# A minibinder against an Odoribacter TlpA family protein disulfide reductase

Target sequence: MLQVGADALASKTVYPVNPQAQQQIALIGREIPDFCYRDSTGKEVKFSSFRGNYVYVDMWATWCRPCCEEIPYMGELEKKFHGKKICFVSLSCDKDLQAWKKKLRTDRMGGIQLNCGGDPAFMKFFGIQGIPHFILLDPEGKVVNPNMSRPSQEITVETLSRLKGI

Starting binder: GNEIYEYPKSNLSGLFFQFKQYMMLLFMTDDEDEEERKKLKKKLKKLLKQIIDFFIENGSSEEMLKQFMEFIDFVVELFKLKKKKKKKKQ

Predicted structure:
């Protein structure tokens, strides 16, 4: 215990000078790939179909308790910004599609519900290593904040309320 | 079970995360909106005090130092991005 603490303090090397933060900041202002995922009815939905709107992306799964704790707060955001130029997109990592669809019905989840289970492309592009994770995109599909605050955090409403055109 | 939603002073990663979010909001706020920028800077000062208090109460560890360095890198990179945006406007 003490030896581990001493080794930790002696290490000045930032691996490689905080690559995750640099990767995330480098994404700001970049246009994302045109990711395409299926909704609960099996219809293909491309992210380019959201152009003209900001996009608040929620990366989650039914087995993720902290993700599910945000569901009611996502609902509150959807209600507050209803009719504004913003889409709320939940992207589920569930591989069990039946569990996913059951959760959508049980919790009466609104917004745009998509599934990326088994496809690592979205998480790889953003360097996402865990969920819940949130992302804010602008109306041109460019990254505003690749590590956005959770629906339950006060700063989220503050940020969304100040977006141009909202 | 009652979930008391209070973003914790005692959770260093949470404090840095909140600080970064308010920095992002300040980044997005027009330079001429002086009243809003003043409110955001006041919030950032409060968060910085909470971070400092956390270090005073708990000392430092390799993990805490890593988080601090990640925070500094984020601030530096964001200022670089802000400078680029100002050059394009001119």
């Amino acid at each position: 215990m003490l030896q581990v603490g001493a080794d930790a303090l002696a290490s000045k090397t930032v691996y490689p000078v905080n690559p995750q933060a640099q990767q995330q900041i480098a994404l700001i202002g970049r246009e994302i790939p045109d990711f395409c995922y299926r909704d609960s009815t099996g219809k293909e939905v491309k992210f380019s179909s959201f152009r003209g709107n900001y996009v608040y992306v929620d990366m989650w799964a039914t087995w993720c308790r902290p993700c599910c704790e945000e569901i009611p707060y996502m609902g509150e955001l959807e209600k507050k910004f209803h009719g504004k130029k913003i889409c709320f997109v939940s992207l589920s990592c569930d591989k069990d599609l039946q569990a996913w669809k059951k959760k959508l019905r049980t919790d009466r989840m609104g917004g745009i519900q998509l599934n990326c289970g088994g496809d690592p492309a979205f998480m790889k592009f953003f360097g996402i290593q865990g969920i819940p994770h949130f992302i804010l995109l602008d109306p041109e599909g460019k990254v505003v904040n690749p590590n956005m605050s959770r629906p339950s955090q006060e700063i989220t409403v503050e940020t969304l309320s100040r977006l141009k055109g909202i | 079970g009652n979930e008391i939603y209070e973003y914790p002073k005692s959770n260093l990663s949470g404090l840095f995360f909140q600080f970064k979010q308010y920095m992002m909001l300040l980044f997005m706020t027009d330079d001429e909106d002086e009243e809003e920028r003043k409110k955001l800077k006041k919030k950032l000062k409060k968060l910085l005090k909470q971070i400092i208090d956390f270090f005073i109460e708990n000392g430092s560890s390799e993990e805490m130092l890593k988080q601090f360095m990640e925070f500094i890198d984020f601030v530096v990179e964001l200022f670089k991005l802000k400078k680029k945006k100002k050059k394009k406007k001119q």

The site had two main parts. Helix 1 of the 90-residue binder lay across target V144 to S149 and the helix bearing I155, E158, T159 and R162, which binder helix 2 also reached. Binder helix 3 covered target Q22, I25 and I28.

All structures and binding outcomes here were computed, and none was measured. Each variant was compared with its parent, the best design up to that point.

## The target's C-terminal helix and neighboring loop

The first variant combined L25R and L81D. Binder L25 had rested on target I155, T159 and R162, and binder L81 on target I28. Predicted binding went down, and the starting design remained the parent. The binder shifted, and R25 formed a salt bridge with target E158 but left I155 and R162, while D81 only grazed I28. Trading two leucines for charged residues probably cost more in nonpolar packing than the bridge returned.

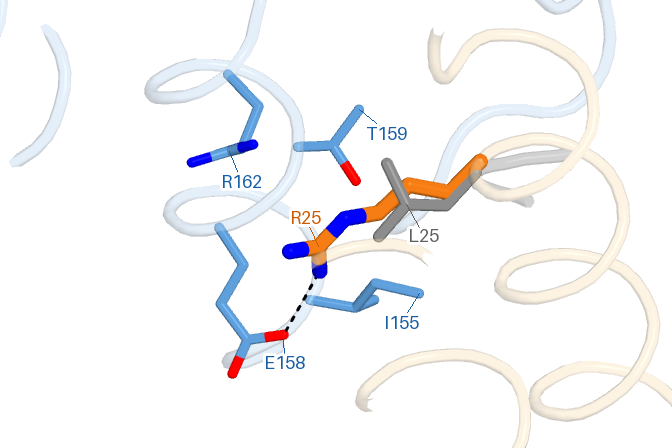
L25R beside target I155, E158, T159 and R162, with the old side chain gray, the new one orange and target residues blue. These views use one predicted model apiece and draw its polar contacts as dashes; the text goes by what most predictions agree on, which may be fewer bonds.

Next came F17L and E62L. Binder F17 had lain against target S149, while E62 had no lasting contact. In the model, the pair appeared highly detrimental to binding and was dropped. Neither leucine held on to the target, and in the altered pose binder Q21 lost its hydrogen bonds to target N145, N147 and S149. The phenyl ring may have steadied that neighboring network.

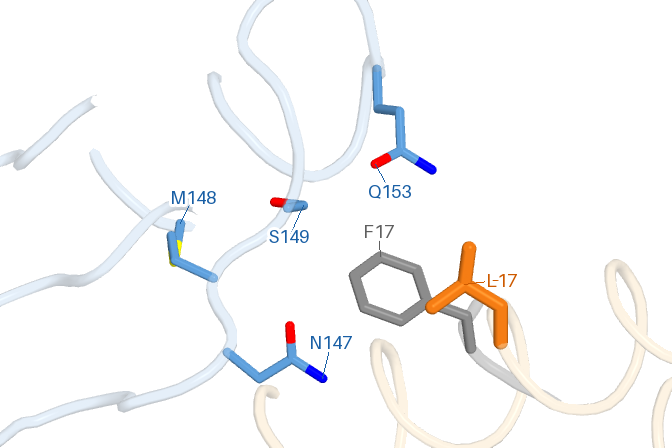
F17L with target N147, M148, S149 and Q153.

## Helix 3 and the target's N-terminal region

D73T was paired with K85L. Binder D73 had only brushed target N18, and K85 had no stable contact. According to the prediction, these replacements made the binder better at holding the target, and the variant became the parent. T73 hydrogen-bonded to the backbone of target N18 and packed against N18 and A21, while L85 stayed clear. The pose moved, bringing binder M69 onto target P16. Threonine's hydroxyl and methyl plausibly suited this partly polar surface, though its share of the gain was not isolated.

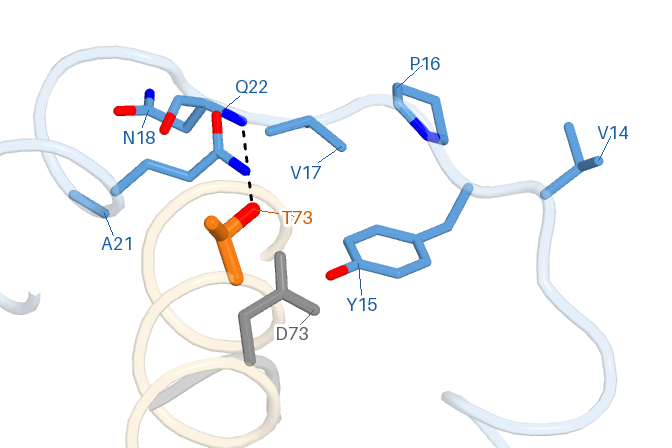
D73T near target P16, V17, N18, A21 and Q22.

The following variant carried F74M and K83H. Binder F74 had packed against target I25, and K83 had no regular partner. On this prediction, binding would be much weaker, so the parent stood. M74 still met I25 and H83 made no steady contact, but the binder shifted and lost the T73 hydrogen bond and M69 packing. A flexible methionine may have supported helix 3 less well than a rigid ring.

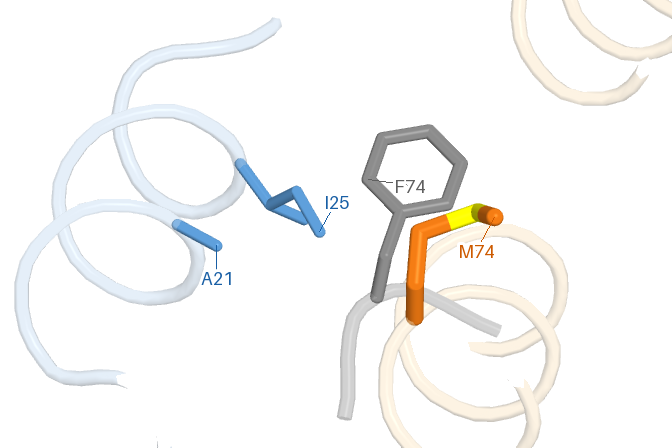
F74M with target A21 and I25.

## The polar contacts of helix 1

Y22R came with F79R. Binder Y22 had touched target I155 and hydrogen-bonded to E158, and binder F79 had lain on target L2 and A6. Carrying both arginines, the binder was predicted to bind like the parent, which was retained. R22 kept the I155 contact and formed a salt bridge with E158, while R79 met target Q3. Arginine's long stem and charged tip apparently covered both of the tyrosine's roles.

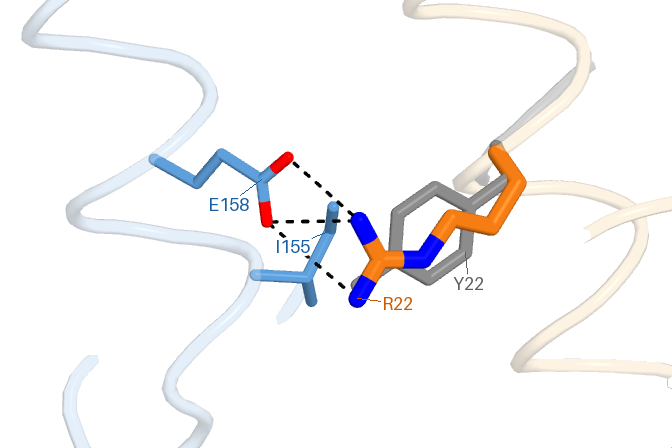
Y22R with target I155 and E158.

Q21N and M69L followed. Binder Q21 had hydrogen-bonded to target N145 and the backbone of N147 and S149, and packed on M148, S149 and I155. Binder M69 had touched target P16. Predicted binding stayed about level, and neither replacement was kept. N21 preserved those hydrogen bonds, suggesting that the amide mattered more than its reach. L69 only skimmed target P16 and N18.

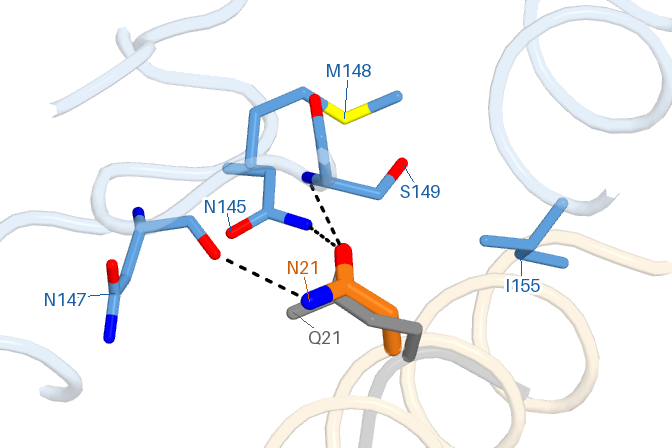
Q21N among target N145, N147, M148, S149 and I155.

Another variant joined E3A with Q21E. Binder E3 had no settled contact, whereas Q21 had made the amide network just described. The combination appeared severely detrimental to computed binding and was discarded. A3 gained backbone hydrogen bonds with target Q129 and I131, but E21 lost its hydrogen bonds, keeping only packing on target S149 and I155. The likely cause was that glutamate, though shaped like glutamine, has no side-chain donor for backbone carbonyls.

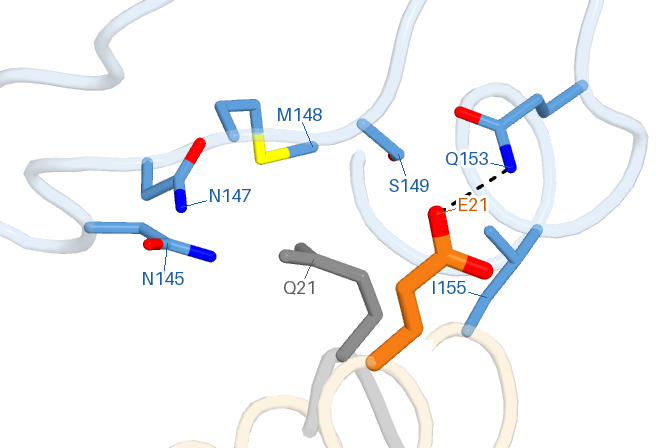
Q21E among target N145, N147, S149, Q153 and I155.

## The binder's N-terminus and the flanks of the site

I4F was combined with E70R. Binder I4 had lightly touched target Q129, G130 and I131, and binder E70 had packed on target N18. According to the prediction, the binder became worse at holding the target, and the parent was unchanged. F4 made only glancing contacts, and R70 still met N18. However, binder M69 lost target P16, and T73 lost its hydrogen bond and its packing on target A21, so disturbance of helix 3 may explain the decline.

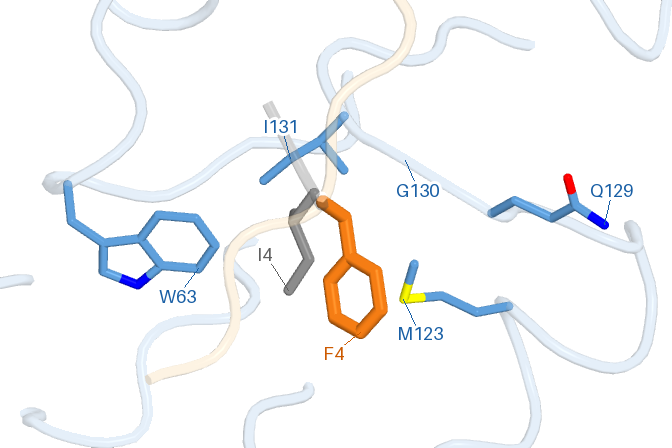
I4F near target W63, Q129, G130 and I131.

G1I and Q21F were tried together. Binder G1 had no consistent contact, and Q21 had bonded to target N145, N147 and S149. On this prediction, binding would be far weaker, and the variant was set aside. The model could not place the binder reliably, so no new contacts could be read. Phenylalanine adds bulk and cannot make the amide's hydrogen bonds, which made Q21F the likelier cause.

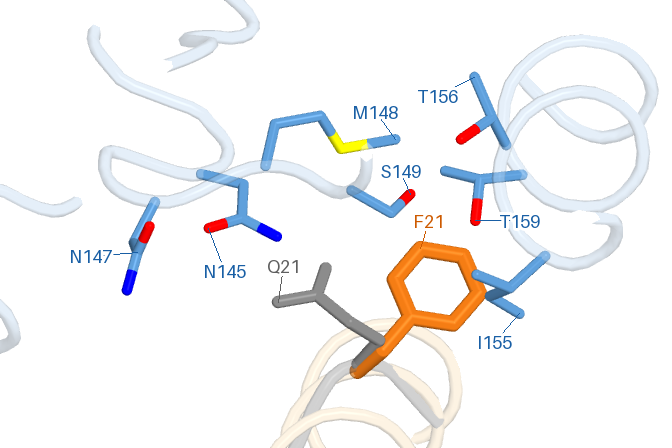
Q21F overlaid on the parent's pose, with target N145, N147, S149, I155 and T159.

K39D accompanied E70T. Binder K39 had sat near the like-charged target R162, and binder E70 against target N18. With these replacements, the binder was expected to bind worse than the parent, which stayed. D39 formed a salt bridge with R162 but also approached target E158, exchanging one repulsion for another. T70 scarcely reached N18, and binder T73 lost the same contacts as in the E70R variant, hinting that E70 helped seat this stretch.

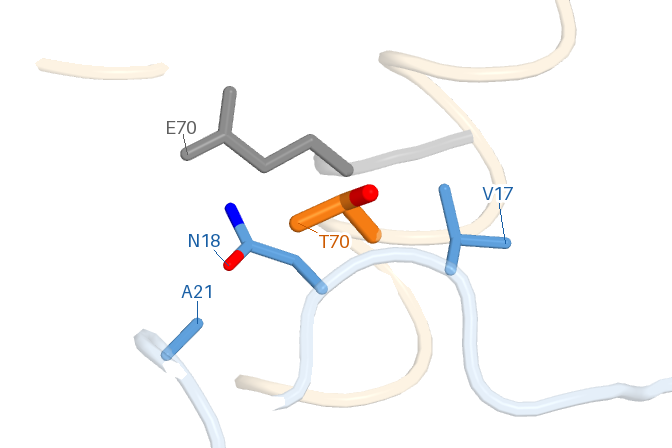
E70T with target V17, N18 and A21.

F19Y and D30E changed two binder residues that had no persistent target contact. Predicted binding was essentially flat, and neither went forward. Both new side chains also stayed off the target, which probably explained the tolerance, although binder Y22 lost its hydrogen bond to target E158.

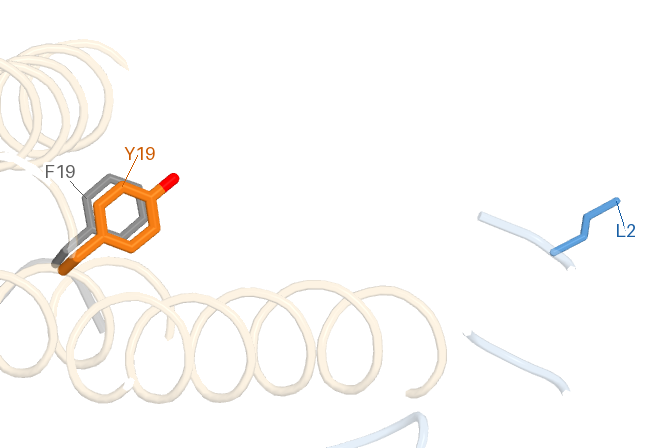
F19Y with target L2.

E3D and Y5L both lay in the binder's N-terminal loop, where E3 had no steady partner and Y5 had leaned on target P66. They appeared inconsequential for modelled binding and were not adopted. D3 remained free, and L5 grazed target Q129, G130 and I131. The tyrosine's contact with P66 therefore seemed dispensable in this parent.

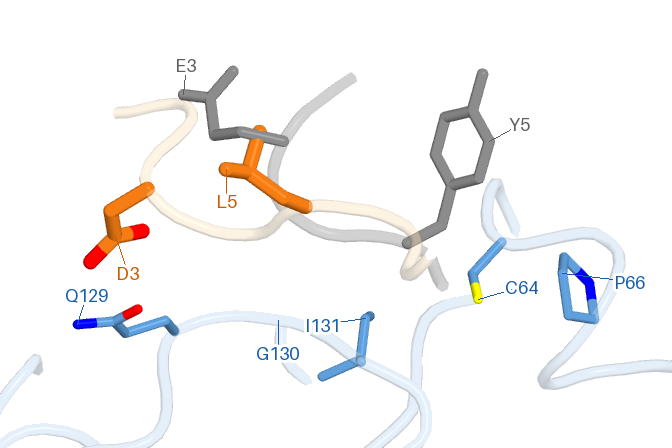
Y5L and E3D near target C64, P66, Q129, G130 and I131.

F17M was paired with L40I. Binder F17 had packed on target S149 and Q153, and binder L40 had brushed target E158 and R162. According to the prediction, the variant was worse at holding the target, so the parent remained. M17 made only faint contact with target N147 and Q153, and I40 with R162. As with leucine, methionine seemed unable to replace the ring's flat packing surface.

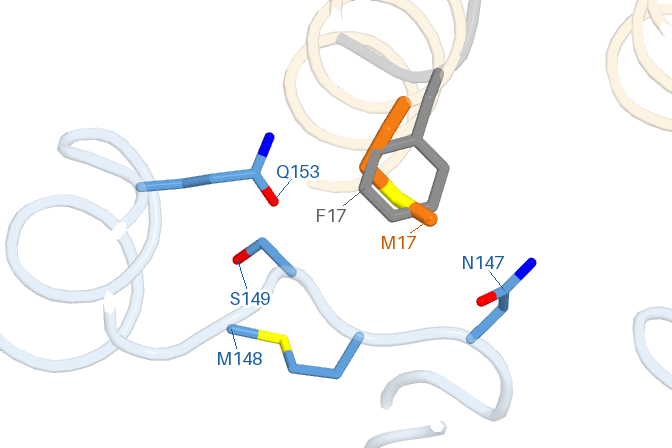
F17M with target N147, M148, S149 and Q153.

## Around target I25 and I28

F74Y and L81H came next. Binder F74 had rested on target I25, and binder L81 on target I25 and I28. On this prediction, binding would be stronger, and the variant became the parent. Y74 covered target A21 as well as I25. H81 packed on target I25, A26 and I28 and hydrogen-bonded to the backbone of I25 and I28, so it probably helped by adding polar bonds without surrendering packing.

The pose also changed. Binder T73 left target N18 and M69 left P16, while binder E3 made a backbone hydrogen bond with target I131, and binder I4 settled on target C64 and P66. The gain could not be assigned to either replacement alone.

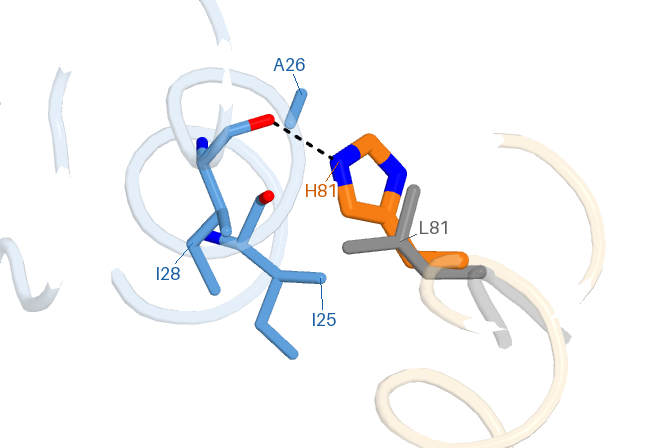
L81H with target I25, A26 and I28.

M24I was then combined with H81K. Binder M24 had touched target I28 and N145, and H81 had packed and hydrogen-bonded along target I25 to I28. Carrying these replacements, the binder was predicted to bind worse than the parent, and they were dropped. I24 kept N145 but lost I28. K81 still bonded to the target backbone, now at A26 and I28, but no longer packed on A26. Thinner packing from both positions was a plausible cause.

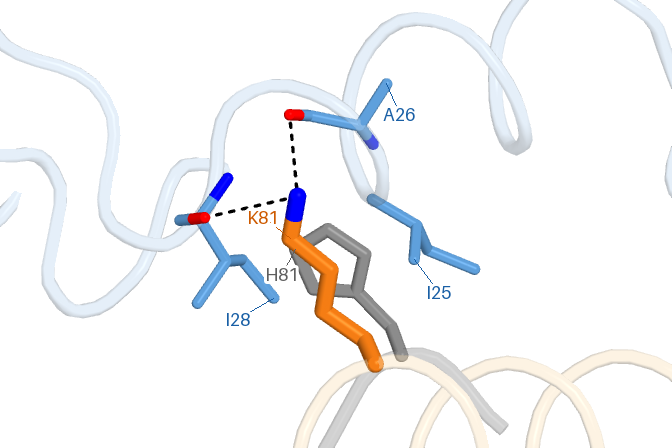
H81K with target I25, A26 and I28.

## What the target wants from a binder

The best design carried D73T, F74Y, L81H and K85L. It was predicted to bind far better than the start, with a confidently modelled interface.

Final binder: GNEIYEYPKSNLSGLFFQFKQYMMLLFMTDDEDEEERKKLKKKLKKLLKQIIDFFIENGSSEEMLKQFMEFITYVVELFKHKKKLKKKKQ

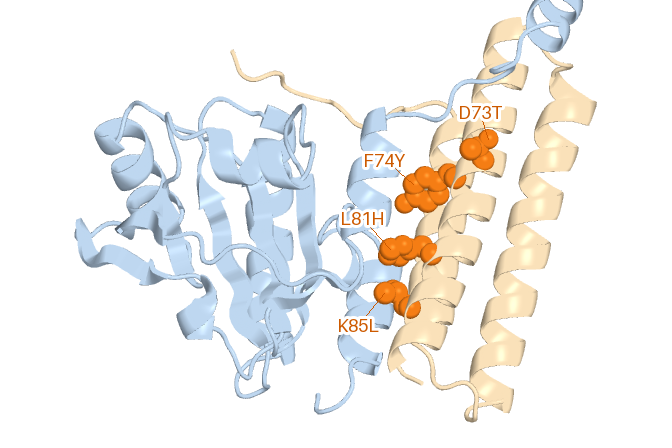
The final complex, with the target pale blue, the binder pale orange and side chains that differ from the start as orange spheres.

Because replacements came in pairs, preferences at single positions remained inferences. On binder helix 1, the predictions favored an amide at 21, glutamine or asparagine, facing target N145 and the backbone of N147 and S149. They also favored phenylalanine at 17, against target S149 and Q153. Nonpolar residues at binder 24, 25 and 28 covered target I28, I155, T159 and L163, while binder 22 accepted tyrosine or arginine beside target E158.

On helix 3, the favored residues were threonine at 73, an aromatic ring at 74 over target A21 and I25, and histidine at 81, combining packing with backbone hydrogen bonds. In the final pose, binder T73 touched target V17 and binder L85 reached target I28. The binder's N-terminal loop added packing on target W63, C64 and P66 and backbone pairing with I131.

The predictions argued against glutamate or phenylalanine at binder 21, aliphatic or flexible substitutes for the rings at 17 and 74, charged residues at 25 or 81, and arginine or threonine at 70. No variant designed around these positions that gained a salt bridge to target E158 or R162 improved predicted binding, so the models favored preserving close packing and backbone hydrogen bonds over adding charge.